Tuning a minibinder against a DUF86 protein

The starting design is an 83-residue minibinder that lays two helices against its target, a DUF86 domain-containing protein from unclassified Candidatus Omnitrophota.

Target: MSQEEFLNSPVSQDMAKWNFYVVAQACLDLGNHIISIKGFEMPERYEDIIAILAKEKVISDNLAKSLEGMGGFRNLIAHGYFKIDLNKLYGYLRKTKNIKKFLERIDSYL

Starting binder: SEIVELVFLLLDIFEKGSSPELQIIMKLIPHYLMGGEKGLKKEMKKHSDKMESVLKALEEYAKETGSPGAKIFLKIIKKVMNQ

Folding the sequences together gives this model.
Amino acid sequence: MSQEEFLNSPVSQDMAKWNFYVVAQACLDLGNHIISIKGFEMPERYEDIIAILAKEKVISDNLAKSLEGMGGFRNLIAHGYFKIDLNKLYGYLRKTKNIKKFLERIDSYL
Amino acid sequence: SEIVELVFLLLDIFEKGSSPELQIIMKLIPHYLMGGEKGLKKEMKKHSDKMESVLKALEEYAKETGSPGAKIFLKIIKKVMNQ
């Protein structure tokens, strides 16, 4: 699906918001679980989970950078759908490869 | 893990575009991830008239792709349908 098609499809936009929210939530919950079982310093905020995983070398700095802001964007979706930046949402949809890499790394620790 | 494989399935279906049946799968997976079997069952009831075709589409998807997530979710759906 092209970006122009996405911007003109409310159905696709709603599905993308919900799917991203659930995927982001799953990634962050799994990351937090790793932090807990490995005894790393506990995050103060959900958005800090990615940074801690990079600090502890669970994921590379490049992978962490590619996922930067995922927790914050998930929070925006959770608190309201009507002010979501659709270009930014579309951009996250193009990062599925990086989300998969993250999940592969996390799965190897479980 | 089951969660990781289901997230892979969701992302794969989203990337490839979707038939009406696979669009229903994309709704079912998040409801299972967020609400477990109870959440899945509730969402499945909204699509009860289409669940046979949805199962066939998921079976075909699992055969064509070899997706572990598709095989896992198929078992989950069948379990919930028998409750």

The binder's first helix sets V4, V7, F8 and L11 along a hydrophobic strip that includes the target's V23, I99 and L103. Its second helix covers the target's M15, W18 and V22. Every structure and outcome here comes from computation, with nothing measured in an assay.

The first round tries F8I, where the binder's F8 rests on the target's K100 and L103. Could it weaken the interaction? Unlikely; it is predicted to strengthen it. I8 retains the L103 contact, and the binder's L10 now reaches the target's V23, so a smaller hydrophobic side chain may let the helix settle closer. The edit is kept.

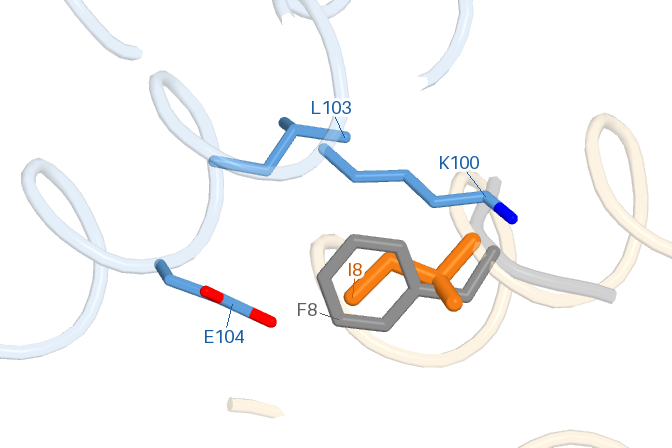
F8I near the target's K100, L103 and E104, with the old side chain gray, the new one orange and target residues blue. The close-ups each come from a single predicted structure, whose polar contacts are dashed; the description keeps to bonds found in a majority of the models.

Next comes E2M+E5R. E2 has no lasting target contact, while E5 sits near the target's similarly negative D107. Which way does predicted binding move? Upward, and both edits are kept. M2 stays off the target, but R5 forms salt bridges with its E104 and D107. Turning repulsion into attraction is the likely reason, though neither edit is tested alone.

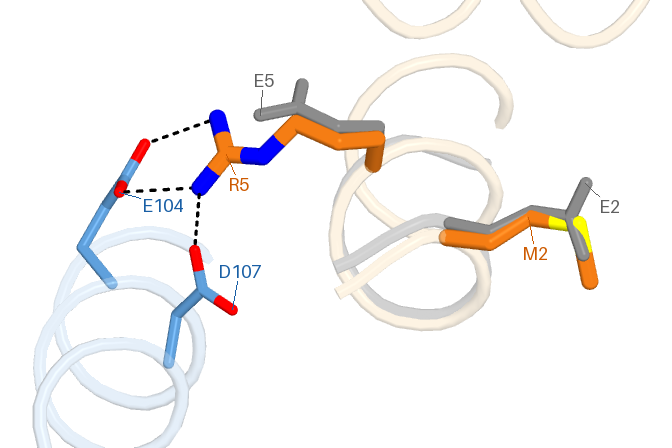
E2M+E5R, with the target's E104 and D107.

I8R+P30M replaces I8, which now touches the target's L103 and E104, and P30, which lies against its W18 and V22. Does this weaken or strengthen the association? It weakens it sharply in the model. M30 keeps proline's partners. R8 pairs with E104 but leaves L103, and R5 loses both salt bridges. The arginines may compete, though M30 could share the blame.

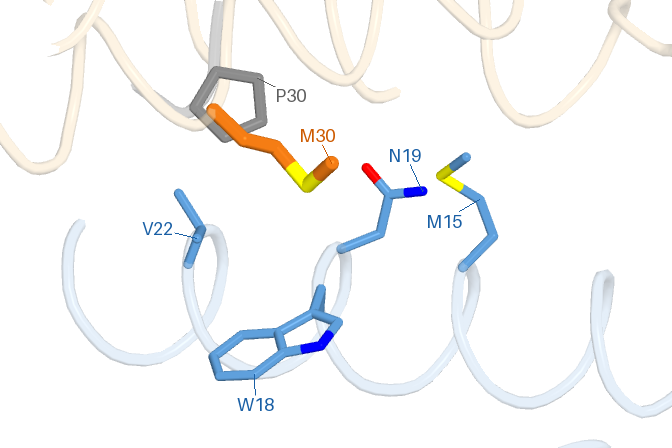
P30M, with the target's M15, W18, N19 and V22.

I3M+I8V alters I3, which touches the target's L30, and I8 on L103 and E104. Does it damage the interface? Yes, predicted binding suffers. M3 still meets L30, but V8 no longer reaches E104, and R5 loses its bridge to D107. Valine may be too short here, although the two edits' effects are not separated.

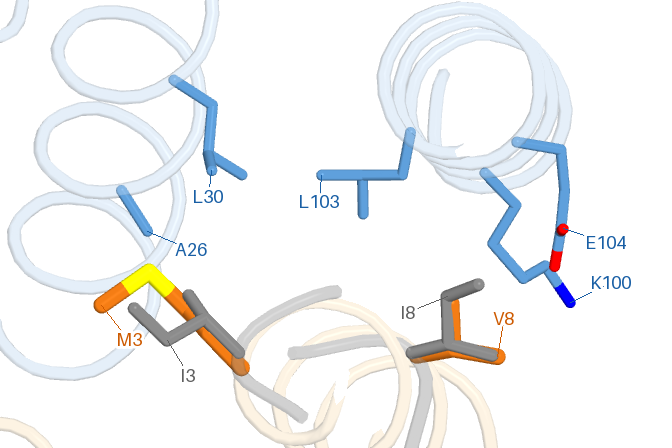
I3M+I8V, with the target's A26, L30, K100, L103 and E104.

M44I changes a third-helix residue with no regular target contact. Is it deleterious? No, it is predicted to be neutral, and is not kept. I44 also stays clear of the target, which probably explains the indifference.

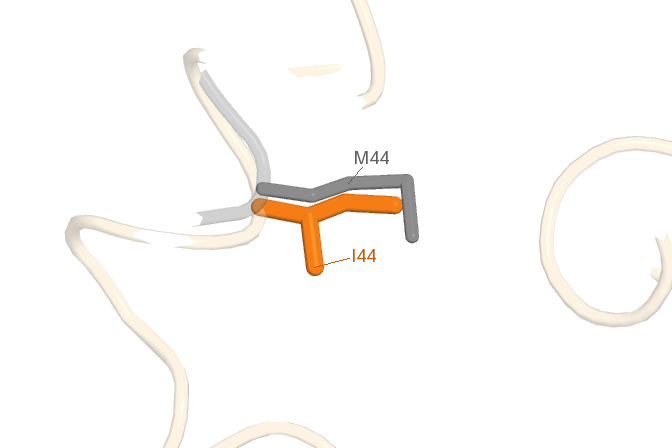
M44I, with no target residue close enough to draw.

L11I+P30A changes L11, nestled among the target's V23, T96, I99 and K100, and P30 on W18 and V22. Does this variant beat the best design so far? Yes, it is predicted to bind better, and both edits stay. The new residues keep the same partners, while the binder's L10 gains the target's V22 and V23, and S1 gains L110. Isoleucine may fit more snugly, or alanine may regularize the helix; either could be responsible.

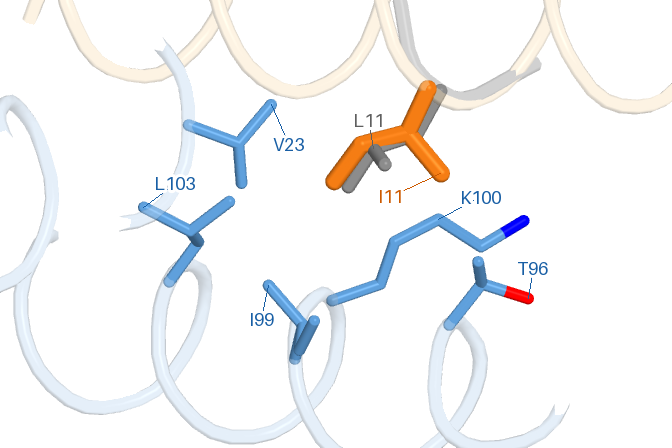
L11I, with the target's V23, T96, I99, K100 and L103.

V4K+F14R replaces V4, on the target's L103 and D107, and F14, on its A16, N19 and L93. Could it weaken the interaction? Yes, the predicted loss is large. The model finds no reliable placement for the binder, so new contacts cannot be read. Putting charges into two largely hydrophobic sites is a plausible cause.

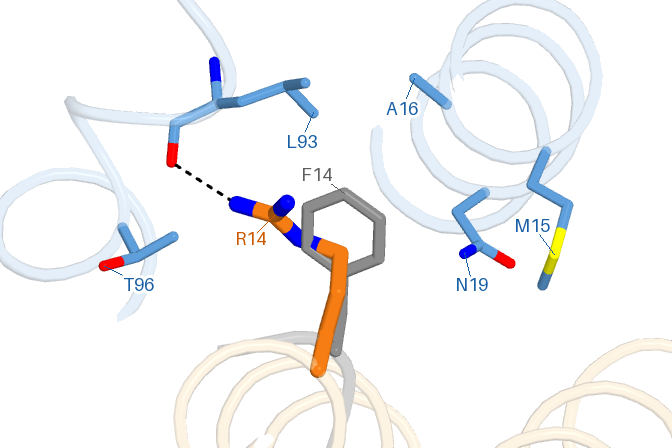
F14R, with the target's M15, A16, N19, L93 and T96.

I3K puts a charge on the position touching the target's L30. In which direction does predicted binding change? Neither, and I3 stays. K3 touches both A26 and L30, probably through its carbon chain, with the charged tip free to face water.

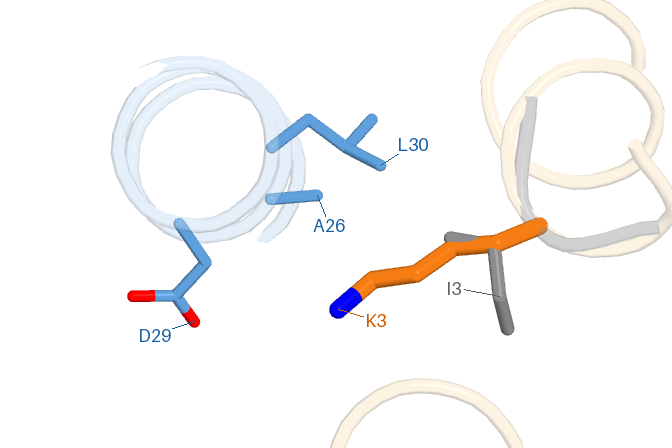
I3K, with the target's A26, D29 and L30.

V4K+R5N changes V4, on the target's L103 and D107, and R5, which bridges to E104 and D107. Is the association weaker or stronger? Far weaker, by prediction. K4 takes over both salt bridges, but N5 makes no lasting contact, and the binder's I8 loses L103 and E104. The new charge pairs apparently cannot make up for disturbed packing.

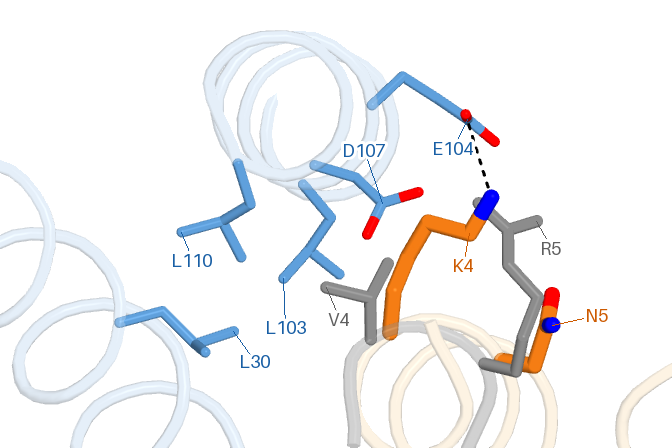
V4K+R5N, with the target's L30, L103, E104, D107 and L110.

S1N+R5V replaces S1, which touches the target's L110 and hydrogen-bonds to D107 through its backbone, along with the salt-bridging R5. Is the interface harmed? Yes, binding is expected to suffer. N1 preserves serine's contacts, whereas V5 makes none that persist. The missing salt bridges are the likelier cause.

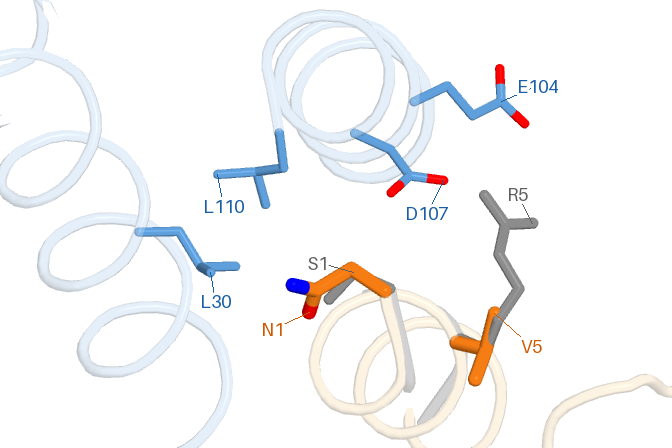
S1N+R5V, with the target's L30, E104, D107 and L110.

V7T+K46A changes V7, against the target's V23 and L103, and K46, which has no regular contact. Is the pair deleterious? No, it is neutral in the model, and neither edit is kept. T7 holds both contacts and adds A26, probably because threonine closely matches valine's shape. A46 stays off the target.

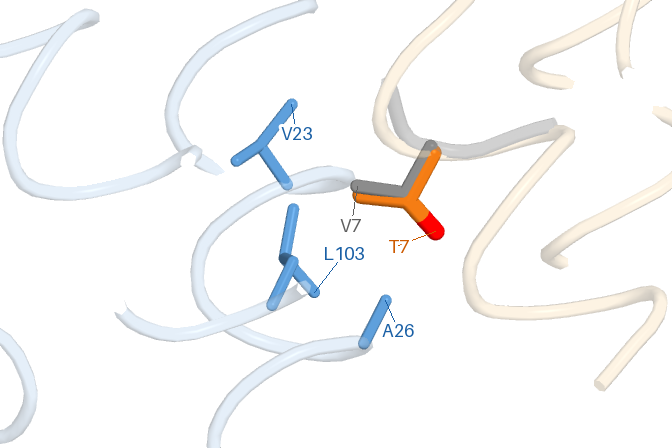
V7T, with the target's V23, A26 and L103.

F14Y adds a hydroxyl to the ring lying on the target's A16, N19 and L93. Is this a better binder? No, it is predicted to be about equal, so F14 stays. Y14 touches the same residues, suggesting that the ring does the work.

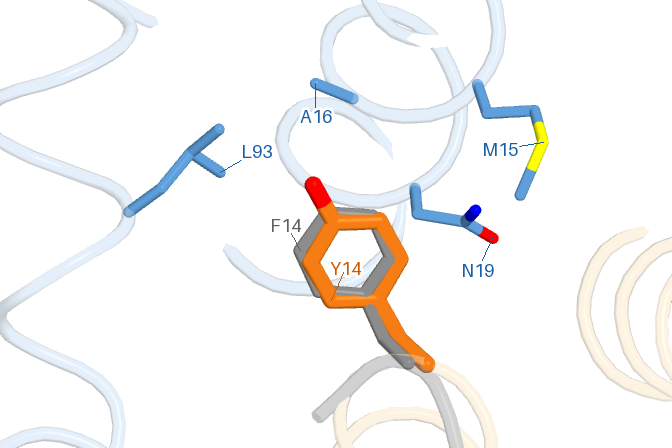
F14Y, with the target's M15, A16, N19 and L93.

F14I+A30M replaces that ring and the alanine facing the target's W18 and V22. Could it weaken the interaction? Yes, predicted binding falls. M30 adds a contact with N19, but I14 loses A16 and L93. Isoleucine may be too short to span the patch, and methionine may also crowd the second helix.

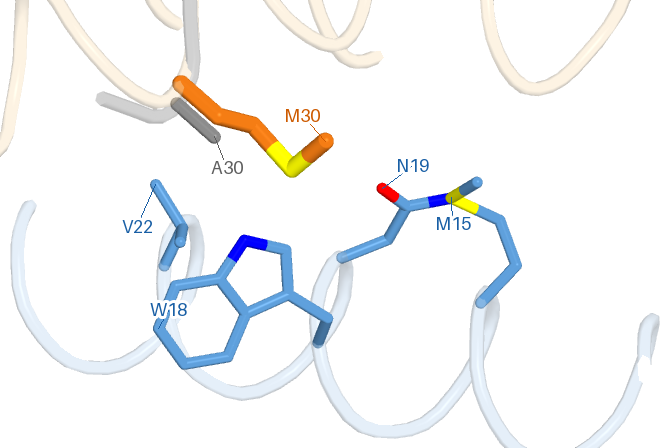
A30M, with the target's M15, W18, N19 and V22.

D12N removes the charge from a residue salt-bridged to the target's K100. Where does predicted binding go? It holds level, and D12 stays. N12 hydrogen-bonds to the same lysine, so a neutral polar partner seems sufficient.

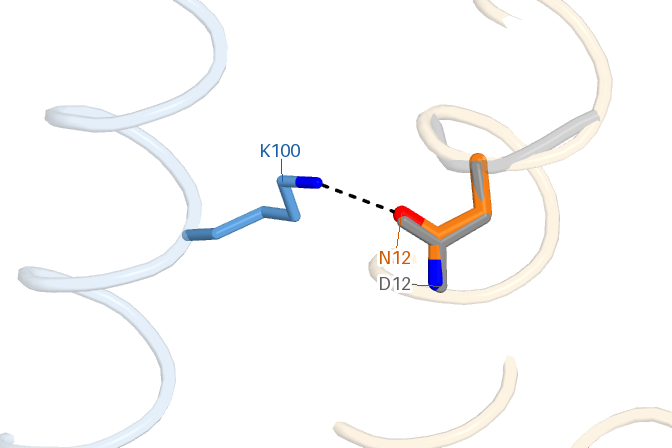
D12N, with the target's K100.

L10V+F14V shrinks L10, on the target's V22 and V23, and F14, on A16, N19 and L93. Does it weaken or strengthen the association? The model says it weakens it. V10 only grazes N19 and V23, and V14 retains just N19. Together, the shorter side chains probably leave this surface underfilled.

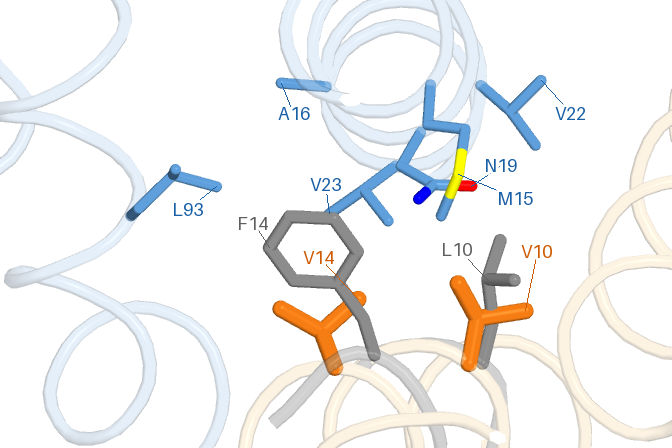
L10V+F14V, with the target's M15, A16, N19, V22, V23 and L93.

M26N replaces a second-helix methionine that leans on the target's M15. Does it damage the interface? No, it is predicted to help, and it is kept. N26 gives up M15 and hydrogen-bonds to the target's N19. Satisfying that polar side chain may be worth more than the lost hydrophobic contact.

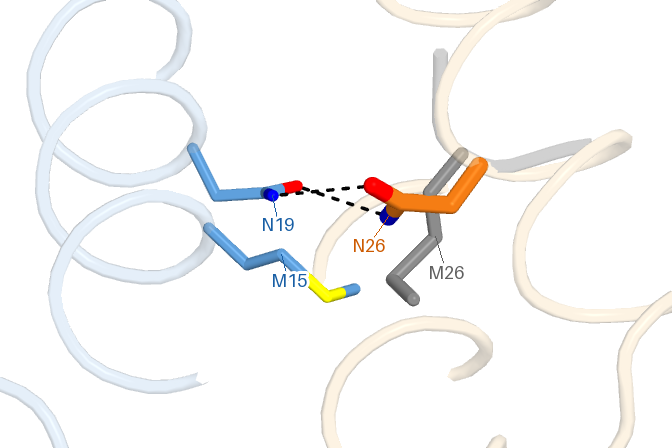
M26N, with the target's M15 and N19.

V4F enlarges the valine that sits against the target's L103 and D107. Is it deleterious? Yes, severely so in the prediction. F4 keeps both contacts and adds E104, while the binder's I11 loses the target's I99. The ring may wedge the helix out of position, though the contacts alone hardly explain so large a drop.

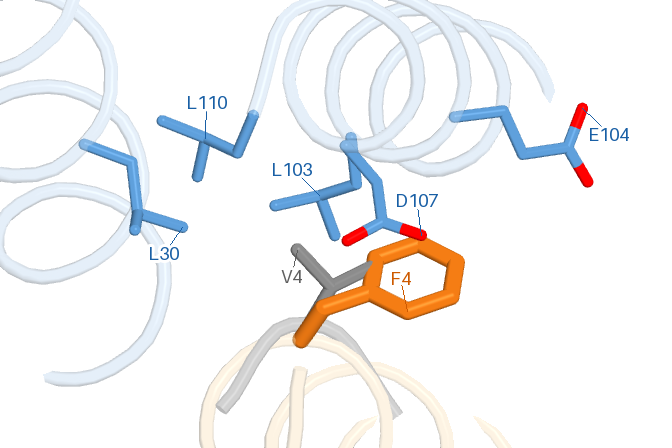
V4F, with the target's L30, L103, E104, D107 and L110.

E37D shortens a third-helix residue with no lasting target contact. Does it improve on the best design so far? No, predicted binding is about the same, and the edit is dropped. D37 keeps the charge and likewise stays off the target.

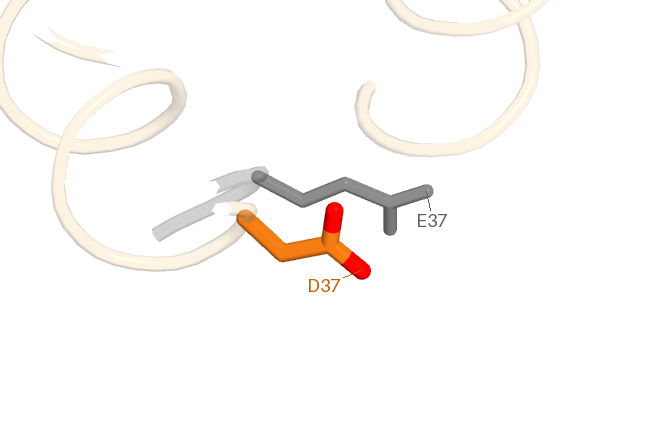
E37D, with no target residue near enough to show.

The best design overall carries E2M+E5R+F8I+L11I+M26N+P30A. It is predicted to bind far better than the start, with a confidently modelled interface.

Final binder: SMIVRLVILLIDIFEKGSSPELQIINKLIAHYLMGGEKGLKKEMKKHSDKMESVLKALEEYAKETGSPGAKIFLKIIKKVMNQ

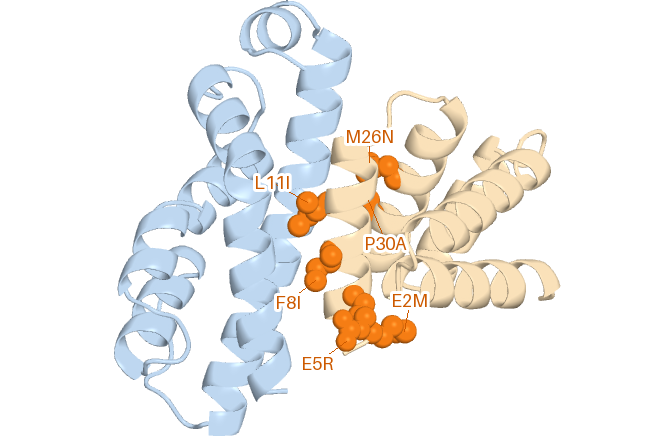
The final complex, with the target pale blue, the binder pale orange and side chains that differ from the start as orange spheres.

For this target, the predictions favor medium-sized hydrophobic side chains along the binder's first helix: valine at 4 and isoleucine at 8 against the target's L103, isoleucine at 11 between V23 and I99, and leucine at 10 on V22. Position 14 does best with an aromatic ring, phenylalanine or tyrosine, reaching the target's A16 and L93. On the second helix, the favored design has asparagine at 26 for the target's N19 and alanine at 30 against W18 and V22.

The predictions also favor a polar partner at 12 for the target's K100, and arginine at 5 near its E104 and D107, although those salt bridges do not persist in the final model. Binder positions 3 and 7 tolerate lysine and threonine, respectively, and the third-helix edits make little difference.

The clearest thing to avoid is a bulky ring at 4. Charges at 4, 8 or 14, small side chains at 10 or 14, valine at 8 and methionine at 30 also accompany predicted losses, though always alongside another edit.